The target was a DUF1934 family protein from Halanaerobiaceae.

Target sequence: MSRKIELTIKSCQKYPDDGRVEEINSSTEGLIYRKNRLHYLVYNDYSAGLSGVRTTIKIDQACERVLIIRAKPYEYQQTFVNGKKEKGSYQTNYGRIKTAVLTEELKIDLRDKKGSILIDYKLYFNGQYTSRNNLLINWV

Starting binder, a nanobody numbered sequentially along its chain: QVQLVESGGGLVQPRGSLRLSCAASGFSLSYYITSWYRQAPGKEREMVSTIWPNDRSTNYSDSVKGRFTISRDNAKNTVYLHMNSLKPEDTAVYYCNAANPFRNPWGQGTQVTVSS

This is the structural model for those sequences.
Amino acid sequence: MSRKIELTIKSCQKYPDDGRVEEINSSTEGLIYRKNRLHYLVYNDYSAGLSGVRTTIKIDQACERVLIIRAKPYEYQQTFVNGKKEKGSYQTNYGRIKTAVLTEELKIDLRDKKGSILIDYKLYFNGQYTSRNNLLINWV
Amino acid sequence: QVQLVESGGGLVQPRGSLRLSCAASGFSLSYYITSWYRQAPGKEREMVSTIWPNDRSTNYSDSVKGRFTISRDNAKNTVYLHMNSLKPEDTAVYYCNAANPFRNPWGQGTQVTVSS
């Protein structure tokens, strides 16, 4: 059983070389459902050139774990585990790119009619530290 | 708002040269994989050349290797495609793309036509 939600997403990237800050802010309609004690958010991402790619966020509050999956053509798979470094991947037309994240803070707030996820992490792109990142997702 | 704008296309004779530019606004190309793609009428869009953000490694399709050069000017936030020894087969709309896990914008394209 799924419920329609309105998501707001704020993604902030701070680059260590010059301190440049880049932000993505978006709002979209999506779905939330529960399966096997996990929560799933599903939406189409129209921000920043992603052209409506289907995105799934799997939320495991008990394990302090979040998985983000994007479908073709901008495939992306990344696990975030509080306090841990996790490998992921990002598919481009050129080829598959290895990612990794070190999650420094993960907050999950699941309420009856709303919720939020905050992820503060370091991103590694092909083994190199790239950016400090903050991702905030809210839904109602 | 992020944007890529290609320029420098035009009509050129075979064996001629042309330089395409891709200027970015709203983000820095130095943190993105930047690629040139092209699409001829009735054909699928194909990769031409790619430049990596960190070490500036480059890649080329076999059809353009040795003739085209990709480069990036971080101060101008611009990527170039230097095209030499142009052939009629190079006729296409050329598109610029920048990608990382957060963004994947495309430009609108610039027409390159190679004819005698």

All structures and binding changes below were computed by a predictive model, not measured.

## Round 1: positions 27 and 99

With phenylalanine 27 to glutamine and alanine 99 to tyrosine included, the binder was predicted to fall far short of the starting design. Binder Phe27 in CDR1 had only grazed target Glu22, as had Ala99 in CDR3 with target Tyr90. The variant could not be placed reliably, so its contacts offered no explanation, and both mutations were dropped.

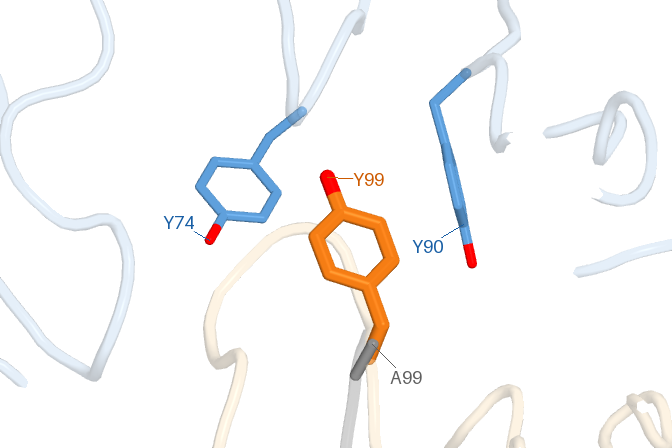
Alanine 99 to tyrosine beside target Tyr74 and Tyr90, with the old side chain gray, the new one orange and target residues blue. Dashes in these pictures mark polar contacts in a single prediction; some don't hold up in repeat predictions, and the text doesn't count them.

## Round 2: positions 101 and 102

Two mutations were made in CDR3, proline 101 to aspartate and phenylalanine 102 to tyrosine, and predicted binding declined steeply. Binder Pro101 had rested on target Tyr76 and hydrogen-bonded to Arg70 through its backbone, while binder Phe102 lay against target Gln13, Leu123 and Asn133. No dependable binding arrangement emerged, possibly because a charge was costly beside the target's aromatic ring.

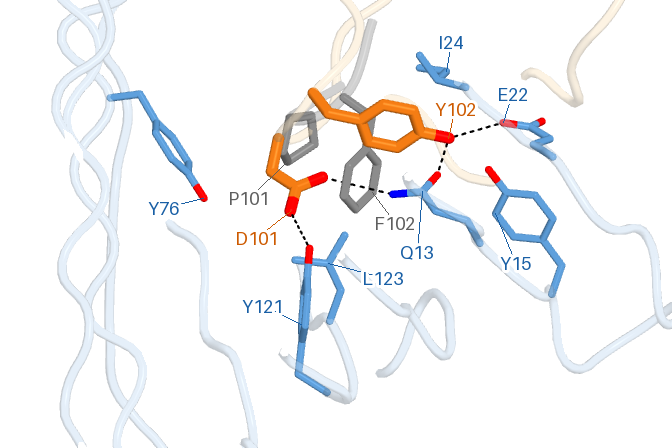
Proline 101 to aspartate and phenylalanine 102 to tyrosine, with target Gln13, Tyr76 and Leu123.

## Round 3: positions 32 and 33

With tyrosine 32 to leucine and isoleucine 33 to arginine in CDR1, the modelled binder held the target far less tightly. Leucine could not reproduce the hydrogen bond from binder Tyr32 to target Glu22, and arginine put a charge where binder Ile33 had met target Ile97. Either may have mattered, but the variant's placement was too uncertain to tell.

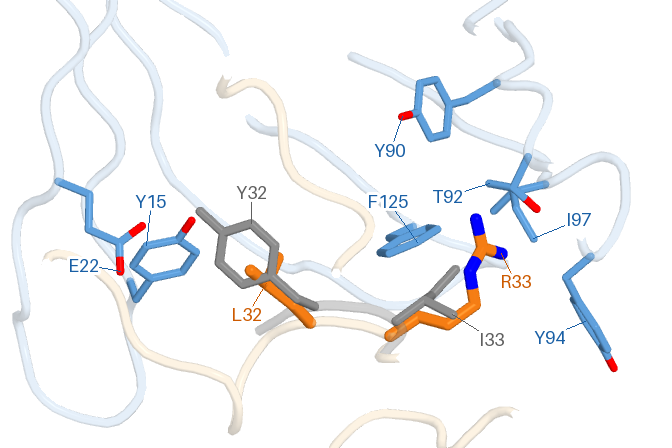
Tyrosine 32 to leucine and isoleucine 33 to arginine, overlaid on the earlier design's pose, with target Glu22 and Ile97.

## Round 4: positions 52 and 102

Predicted binding after tryptophan 52 to tyrosine and phenylalanine 102 to tyrosine remained comparable, and neither was kept. In CDR2, binder Tyr52 touched target Asn126 instead of Tyr94 and Ile97. Binder Tyr102 stayed against target Gln13 and Leu123 and added hydrogen bonds to Tyr121 and Asn133. This tolerance suggested that aspartate had been the greater problem in round 2.

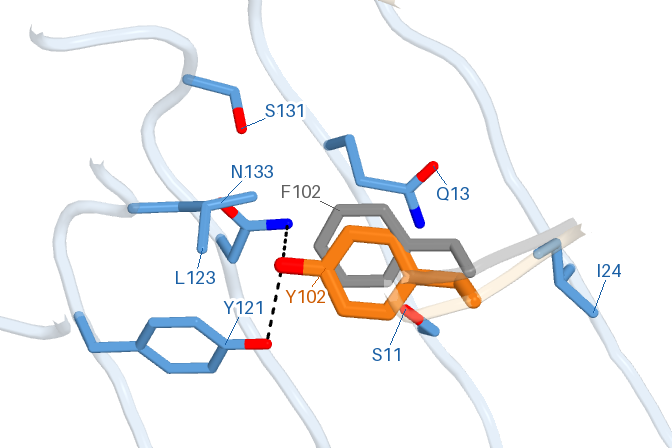
Phenylalanine 102 to tyrosine, with target Gln13, Tyr121, Leu123 and Asn133.

## Round 5: positions 26 and 103

After glycine 26 to asparagine and arginine 103 to methionine, computed affinity roughly matched that of the starting design, which was retained. Neither residue at binder position 26 engaged the target steadily. Binder Met103 still contacted target Ile24 but lacked the arginine's salt bridge to Glu22 and hydrogen bonds to Gln13 and Glu23. Those polar contacts therefore seemed dispensable here.

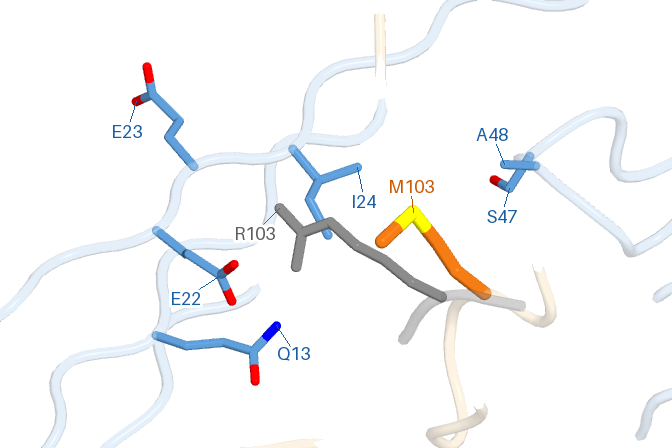
Arginine 103 to methionine, with target Gln13, Glu22 and Ile24.

## Round 6: positions 101 and 103

When it carried proline 101 to isoleucine and arginine 103 to asparagine, the binder was predicted to underperform the best design so far. Binder Ile101 kept the proline's contacts and reached target Leu123 and Phe125, but binder Phe102 lost Leu123 and Asn133. Binder Asn103 retained only target Ile24. Similar losses had been tolerated in round 5, so they did not readily explain the decline.

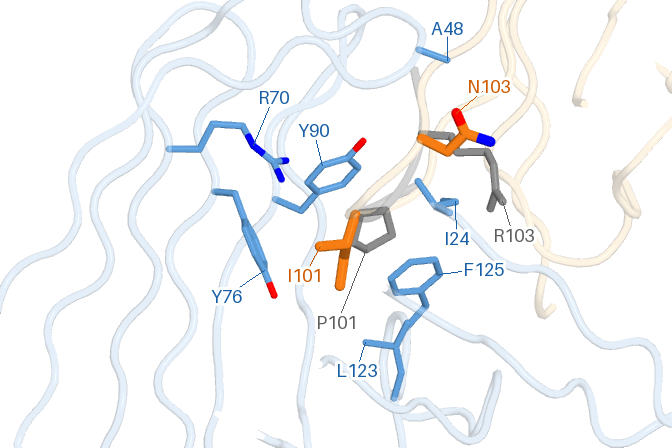
Proline 101 to isoleucine and arginine 103 to asparagine, with target Ile24, Tyr76 and Leu123.

## Round 7: position 31

A single mutation was made in CDR1, tyrosine 31 to histidine, and the predicted outcome was improved binding. Like the tyrosine, binder His31 lay against target Tyr15 and hydrogen-bonded to Asp18, but it also bonded to Asp17. The smaller ring, with its polar nitrogens, probably suited this acidic loop better. His31 was carried forward.

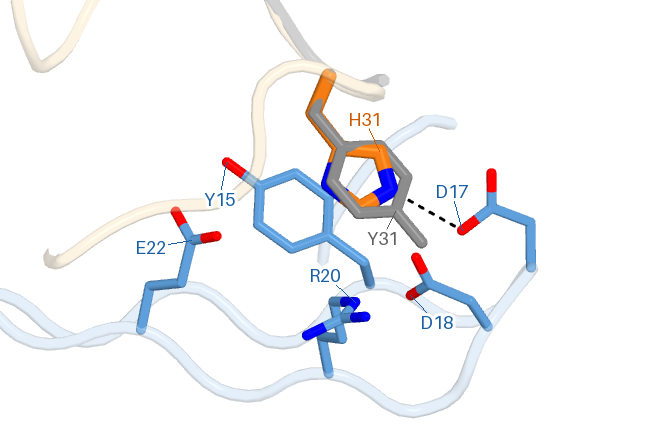
Tyrosine 31 to histidine, with target Tyr15, Asp17 and Asp18.

## Round 8: position 54

With asparagine 54 to leucine in CDR2, the binder was predicted to bind about as tightly as before. Leucine turned a marginal contact with target Gln128 into packing against Gln128 and Thr130, while binder Trp52 lost contact with target Tyr94. These effects may have cancelled, and the mutation was set aside.

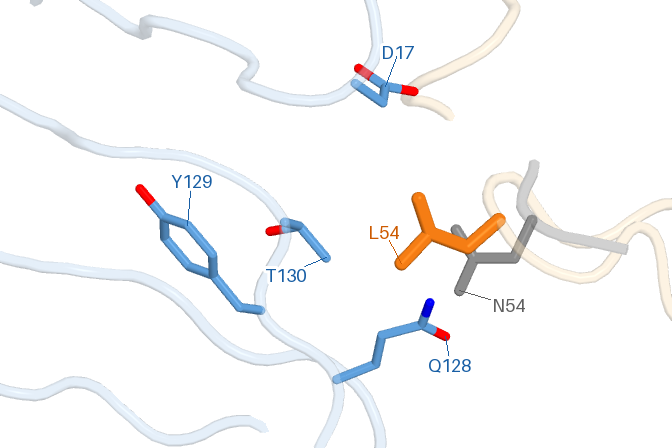
Asparagine 54 to leucine, with target Gln128 and Thr130.

## Round 9: positions 28 and 99

Modelled binding after serine 28 to asparagine and alanine 99 to aspartate was essentially unchanged. Binder Asn28 in CDR1 preserved a backbone hydrogen bond to target Glu22, adding a bond to Asp18 and contact with Arg20. Binder Asp99 traded contact with target Thr92 for packing and a hydrogen bond with Tyr90, while binder Ile33 lost target Ile97. The added polar contacts brought no net benefit, and neither mutation was kept.

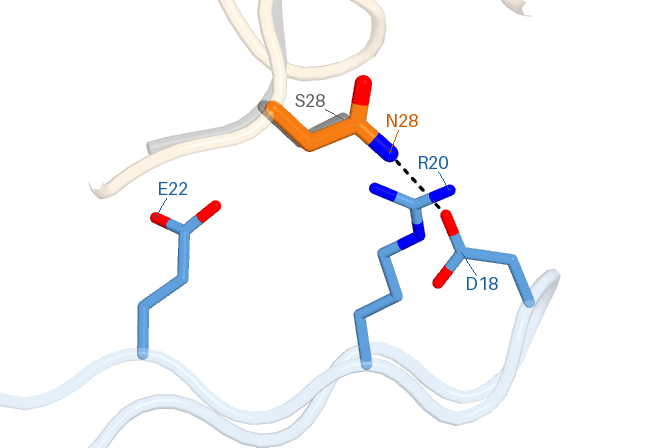
Serine 28 to asparagine, with target Asp18, Arg20 and Glu22.

## Round 10: positions 102 and 104

After phenylalanine 102 to tryptophan and asparagine 104 to aspartate, the binder lost predicted affinity relative to the best design so far. Binder Trp102 made only glancing contacts, suggesting that it was too large for the site at target Gln13, Leu123 and Asn133. Binder Asp104 gave up a backbone hydrogen bond with target Ala48 and contact with Tyr74, touching Leu50 and Pro73 instead. Either CDR3 mutation could have been responsible.

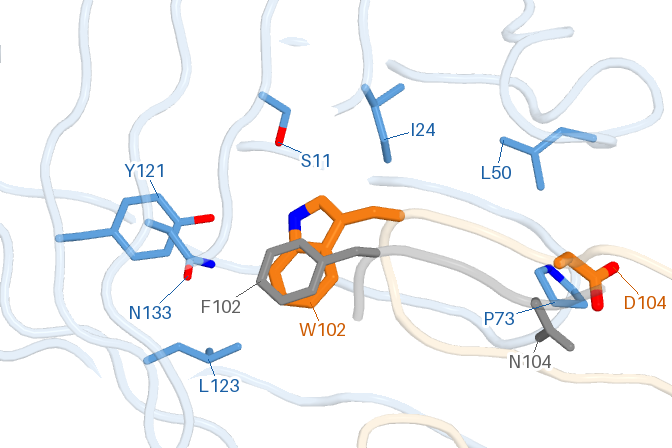
Phenylalanine 102 to tryptophan and asparagine 104 to aspartate, with target Leu50, Pro73 and Leu123.

## Round 11: positions 28 and 100

With serine 28 to glutamine and asparagine 100 to lysine in place, the binder was expected to trail the best design so far. Binder Lys100 in CDR3 gained a salt bridge to target Glu22 and a hydrogen bond to Gln13, but binder Arg103 lost its own bond to Gln13, perhaps through competition. Binder Gln28 touched target Arg20 but lacked the serine's backbone bond to Glu22.

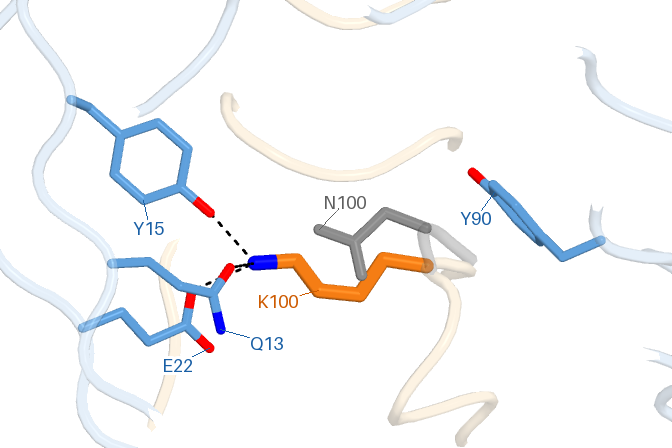
Asparagine 100 to lysine, with target Gln13, Tyr15 and Glu22.

## Round 12: positions 30 and 54

Serine 30 to arginine and asparagine 54 to leucine were introduced together, and computed binding improved. Binder Ser30 in CDR1 had scarcely reached target Asp18, whereas Arg30 formed a salt bridge with Asp17. Binder Leu54 rested on target Gln128. Because Leu54 alone had been neutral in round 8, the gain probably depended on the positive charge beside the acidic loop. Both mutations were carried forward.

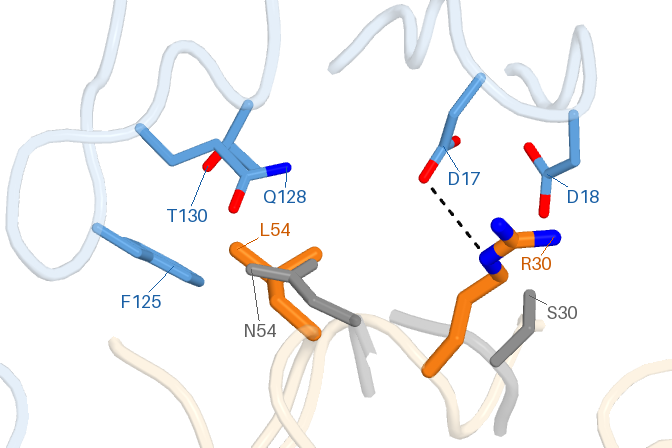
Serine 30 to arginine and asparagine 54 to leucine, with target Asp17, Asp18 and Gln128.

## Round 13: positions 28 and 100

With serine 28 to methionine and asparagine 100 to tryptophan, the modelled binder bound less tightly. Binder Met28 touched target Arg20 but forfeited the serine's hydrogen bonds to Asp18, Arg20 and Glu22. Binder Trp100 lost the backbone bond to target Tyr90 and spread over Gln13, Ile24, Leu123 and Phe125. It may have crowded out binder Phe102, which lost Gln13 and Leu123.

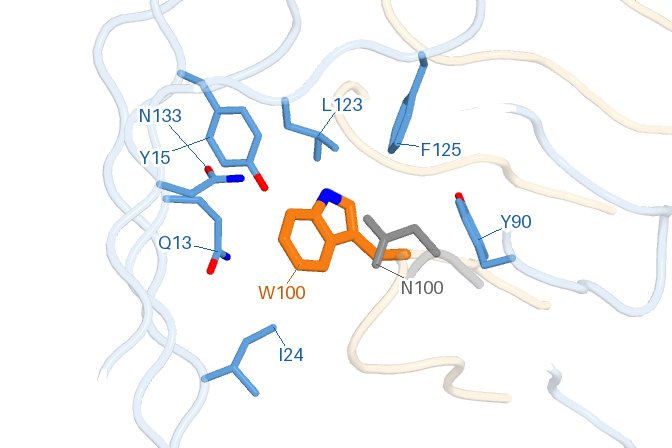
Asparagine 100 to tryptophan, with target Gln13, Ile24, Leu123 and Phe125.

## Round 14: positions 52 and 53

Predicted binding after tryptophan 52 to glycine and proline 53 to alanine improved. Binder Trp52 had contacted target Gly95 and hydrogen-bonded to the Arg96 backbone, whereas glycine made no lasting contact. Binder Ala53 settled against target Ile97, which the proline had only brushed. Removing a bulky ring and a rigid proline may have let CDR2 fit more comfortably, although their effects were not separated. Both mutations were retained.

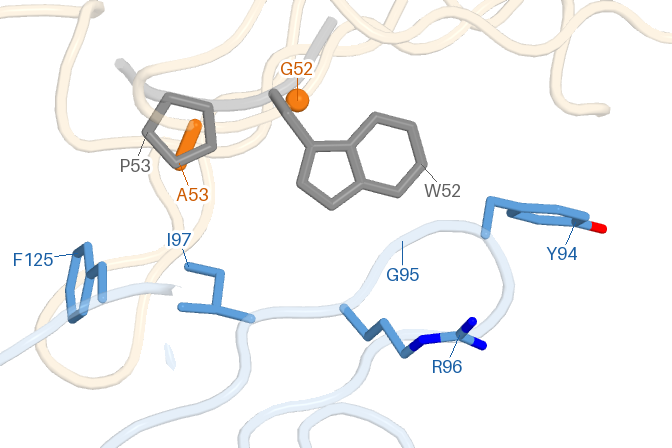
Tryptophan 52 to glycine and proline 53 to alanine, with target Gly95, Arg96 and Ile97.

## Round 15: positions 102 and 104

After phenylalanine 102 to leucine and asparagine 104 to tyrosine, the binder showed a large loss in computed affinity. The smaller binder Leu102 kept target Gln13 but no longer reached Leu123. Binder Tyr104 preserved the asparagine's contacts and added target Leu50, Tyr90 and Gln91, while binder Ser28 lost its bond to target Asp18. The contacts did not clearly account for so large a decline.

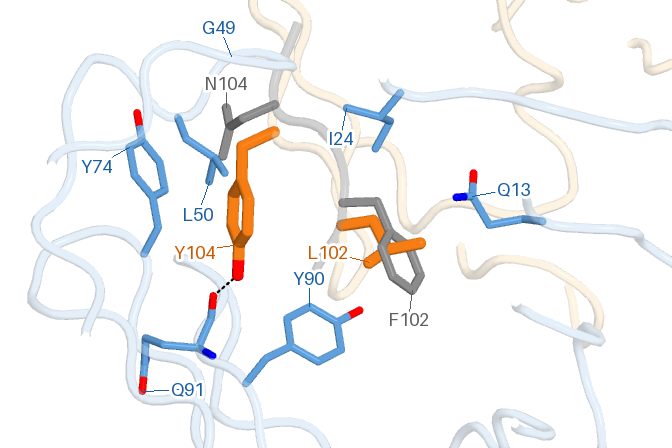
Phenylalanine 102 to leucine and asparagine 104 to tyrosine, with target Gln13, Tyr74 and Tyr90.

## Round 16: position 101

Carrying proline 101 to phenylalanine, the binder was predicted to bind far more weakly than the best design so far. Binder Phe101 stayed against target Tyr76 and Tyr90 and reached Thr99, Tyr121 and Leu123, but lost Phe125 and the backbone bond to Arg70. Together with rounds 2 and 6, this suggested that the compact, rigid proline held CDR3 in a favorable shape.

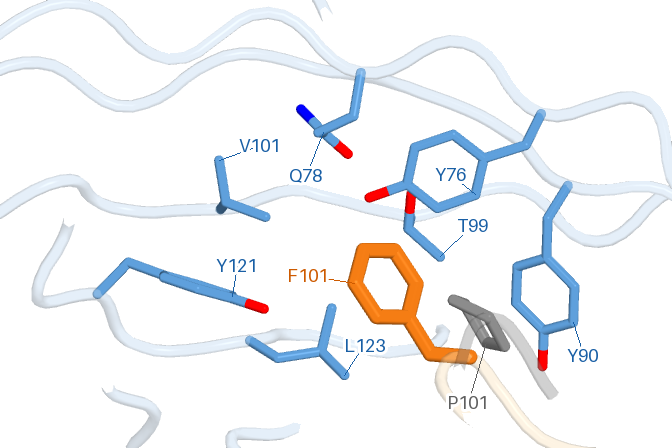
Proline 101 to phenylalanine, with target Tyr76, Tyr90, Tyr121 and Leu123.

## Round 17: positions 31 and 52

Two reversions were made, histidine 31 to tyrosine and glycine 52 to tryptophan, and predicted binding fell sharply. Binder Tyr31 still contacted target Tyr15 and hydrogen-bonded to Asp17, and binder Trp52 lay along target Tyr94 through Ile97. However, binder Phe27, Ser28 and Arg30 lost contacts with target Glu22, Asp18 and Asp17, respectively. The larger rings may have shifted CDR1, and the result agreed with rounds 7 and 14.

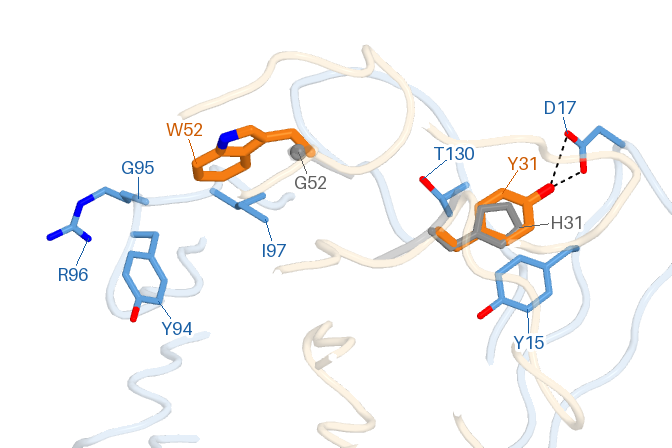
Histidine 31 to tyrosine and glycine 52 to tryptophan, with target Tyr15, Asp17, Tyr94 and Ile97.

## Final design and target preferences

The best design overall came from round 14 and was predicted to bind far better than the start, with a confidently modelled interface. It carried serine 30 to arginine, tyrosine 31 to histidine, tryptophan 52 to glycine, proline 53 to alanine and asparagine 54 to leucine.

Final sequence: QVQLVESGGGLVQPRGSLRLSCAASGFSLRHYITSWYRQAPGKEREMVSTIGALDRSTNYSDSVKGRFTISRDNAKNTVYLHMNSLKPEDTAVYYCNAANPFRNPWGQGTQVTVSS

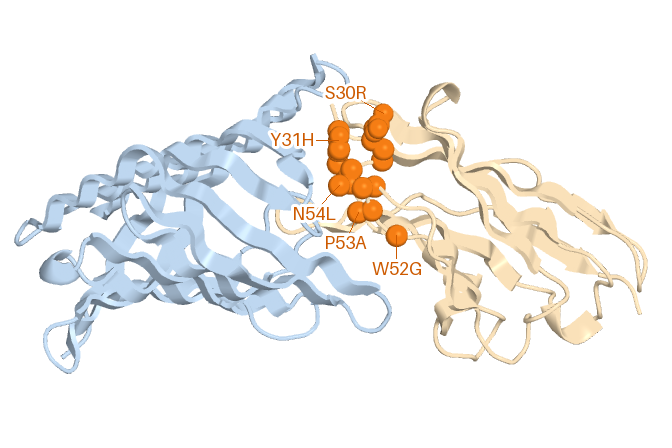
The final complex, with the target pale blue, the binder pale orange and side chains that differ from the start as orange spheres.

Facing the target's acidic Asp17, Asp18 and Glu22, the predictions favored hydrogen bonding and positive charge in CDR1: a small polar residue at 28, arginine at 30 and histidine at 31, with Tyr32 retained. Around target Ile97 and Phe125, they favored modest nonpolar binder side chains (Ile33, Ala53 and, less decisively, Leu54), with glycine replacing tryptophan at 52.

In CDR3, the predictions favored keeping binder Pro101 against the target's aromatic rings, phenylalanine or tyrosine at 102 against target Gln13 and Leu123, and asparagines at 100 and 104, whose backbones bonded to target Tyr90 and Ala48. Binder position 103 tolerated methionine as well as arginine. The clearest mutation to avoid was replacement of Pro101. Bulky or charged residues at 100 and 104, tryptophan or leucine at 102, and long side chains at 28 also accompanied weaker predicted binding, although each was tested only as part of a pair.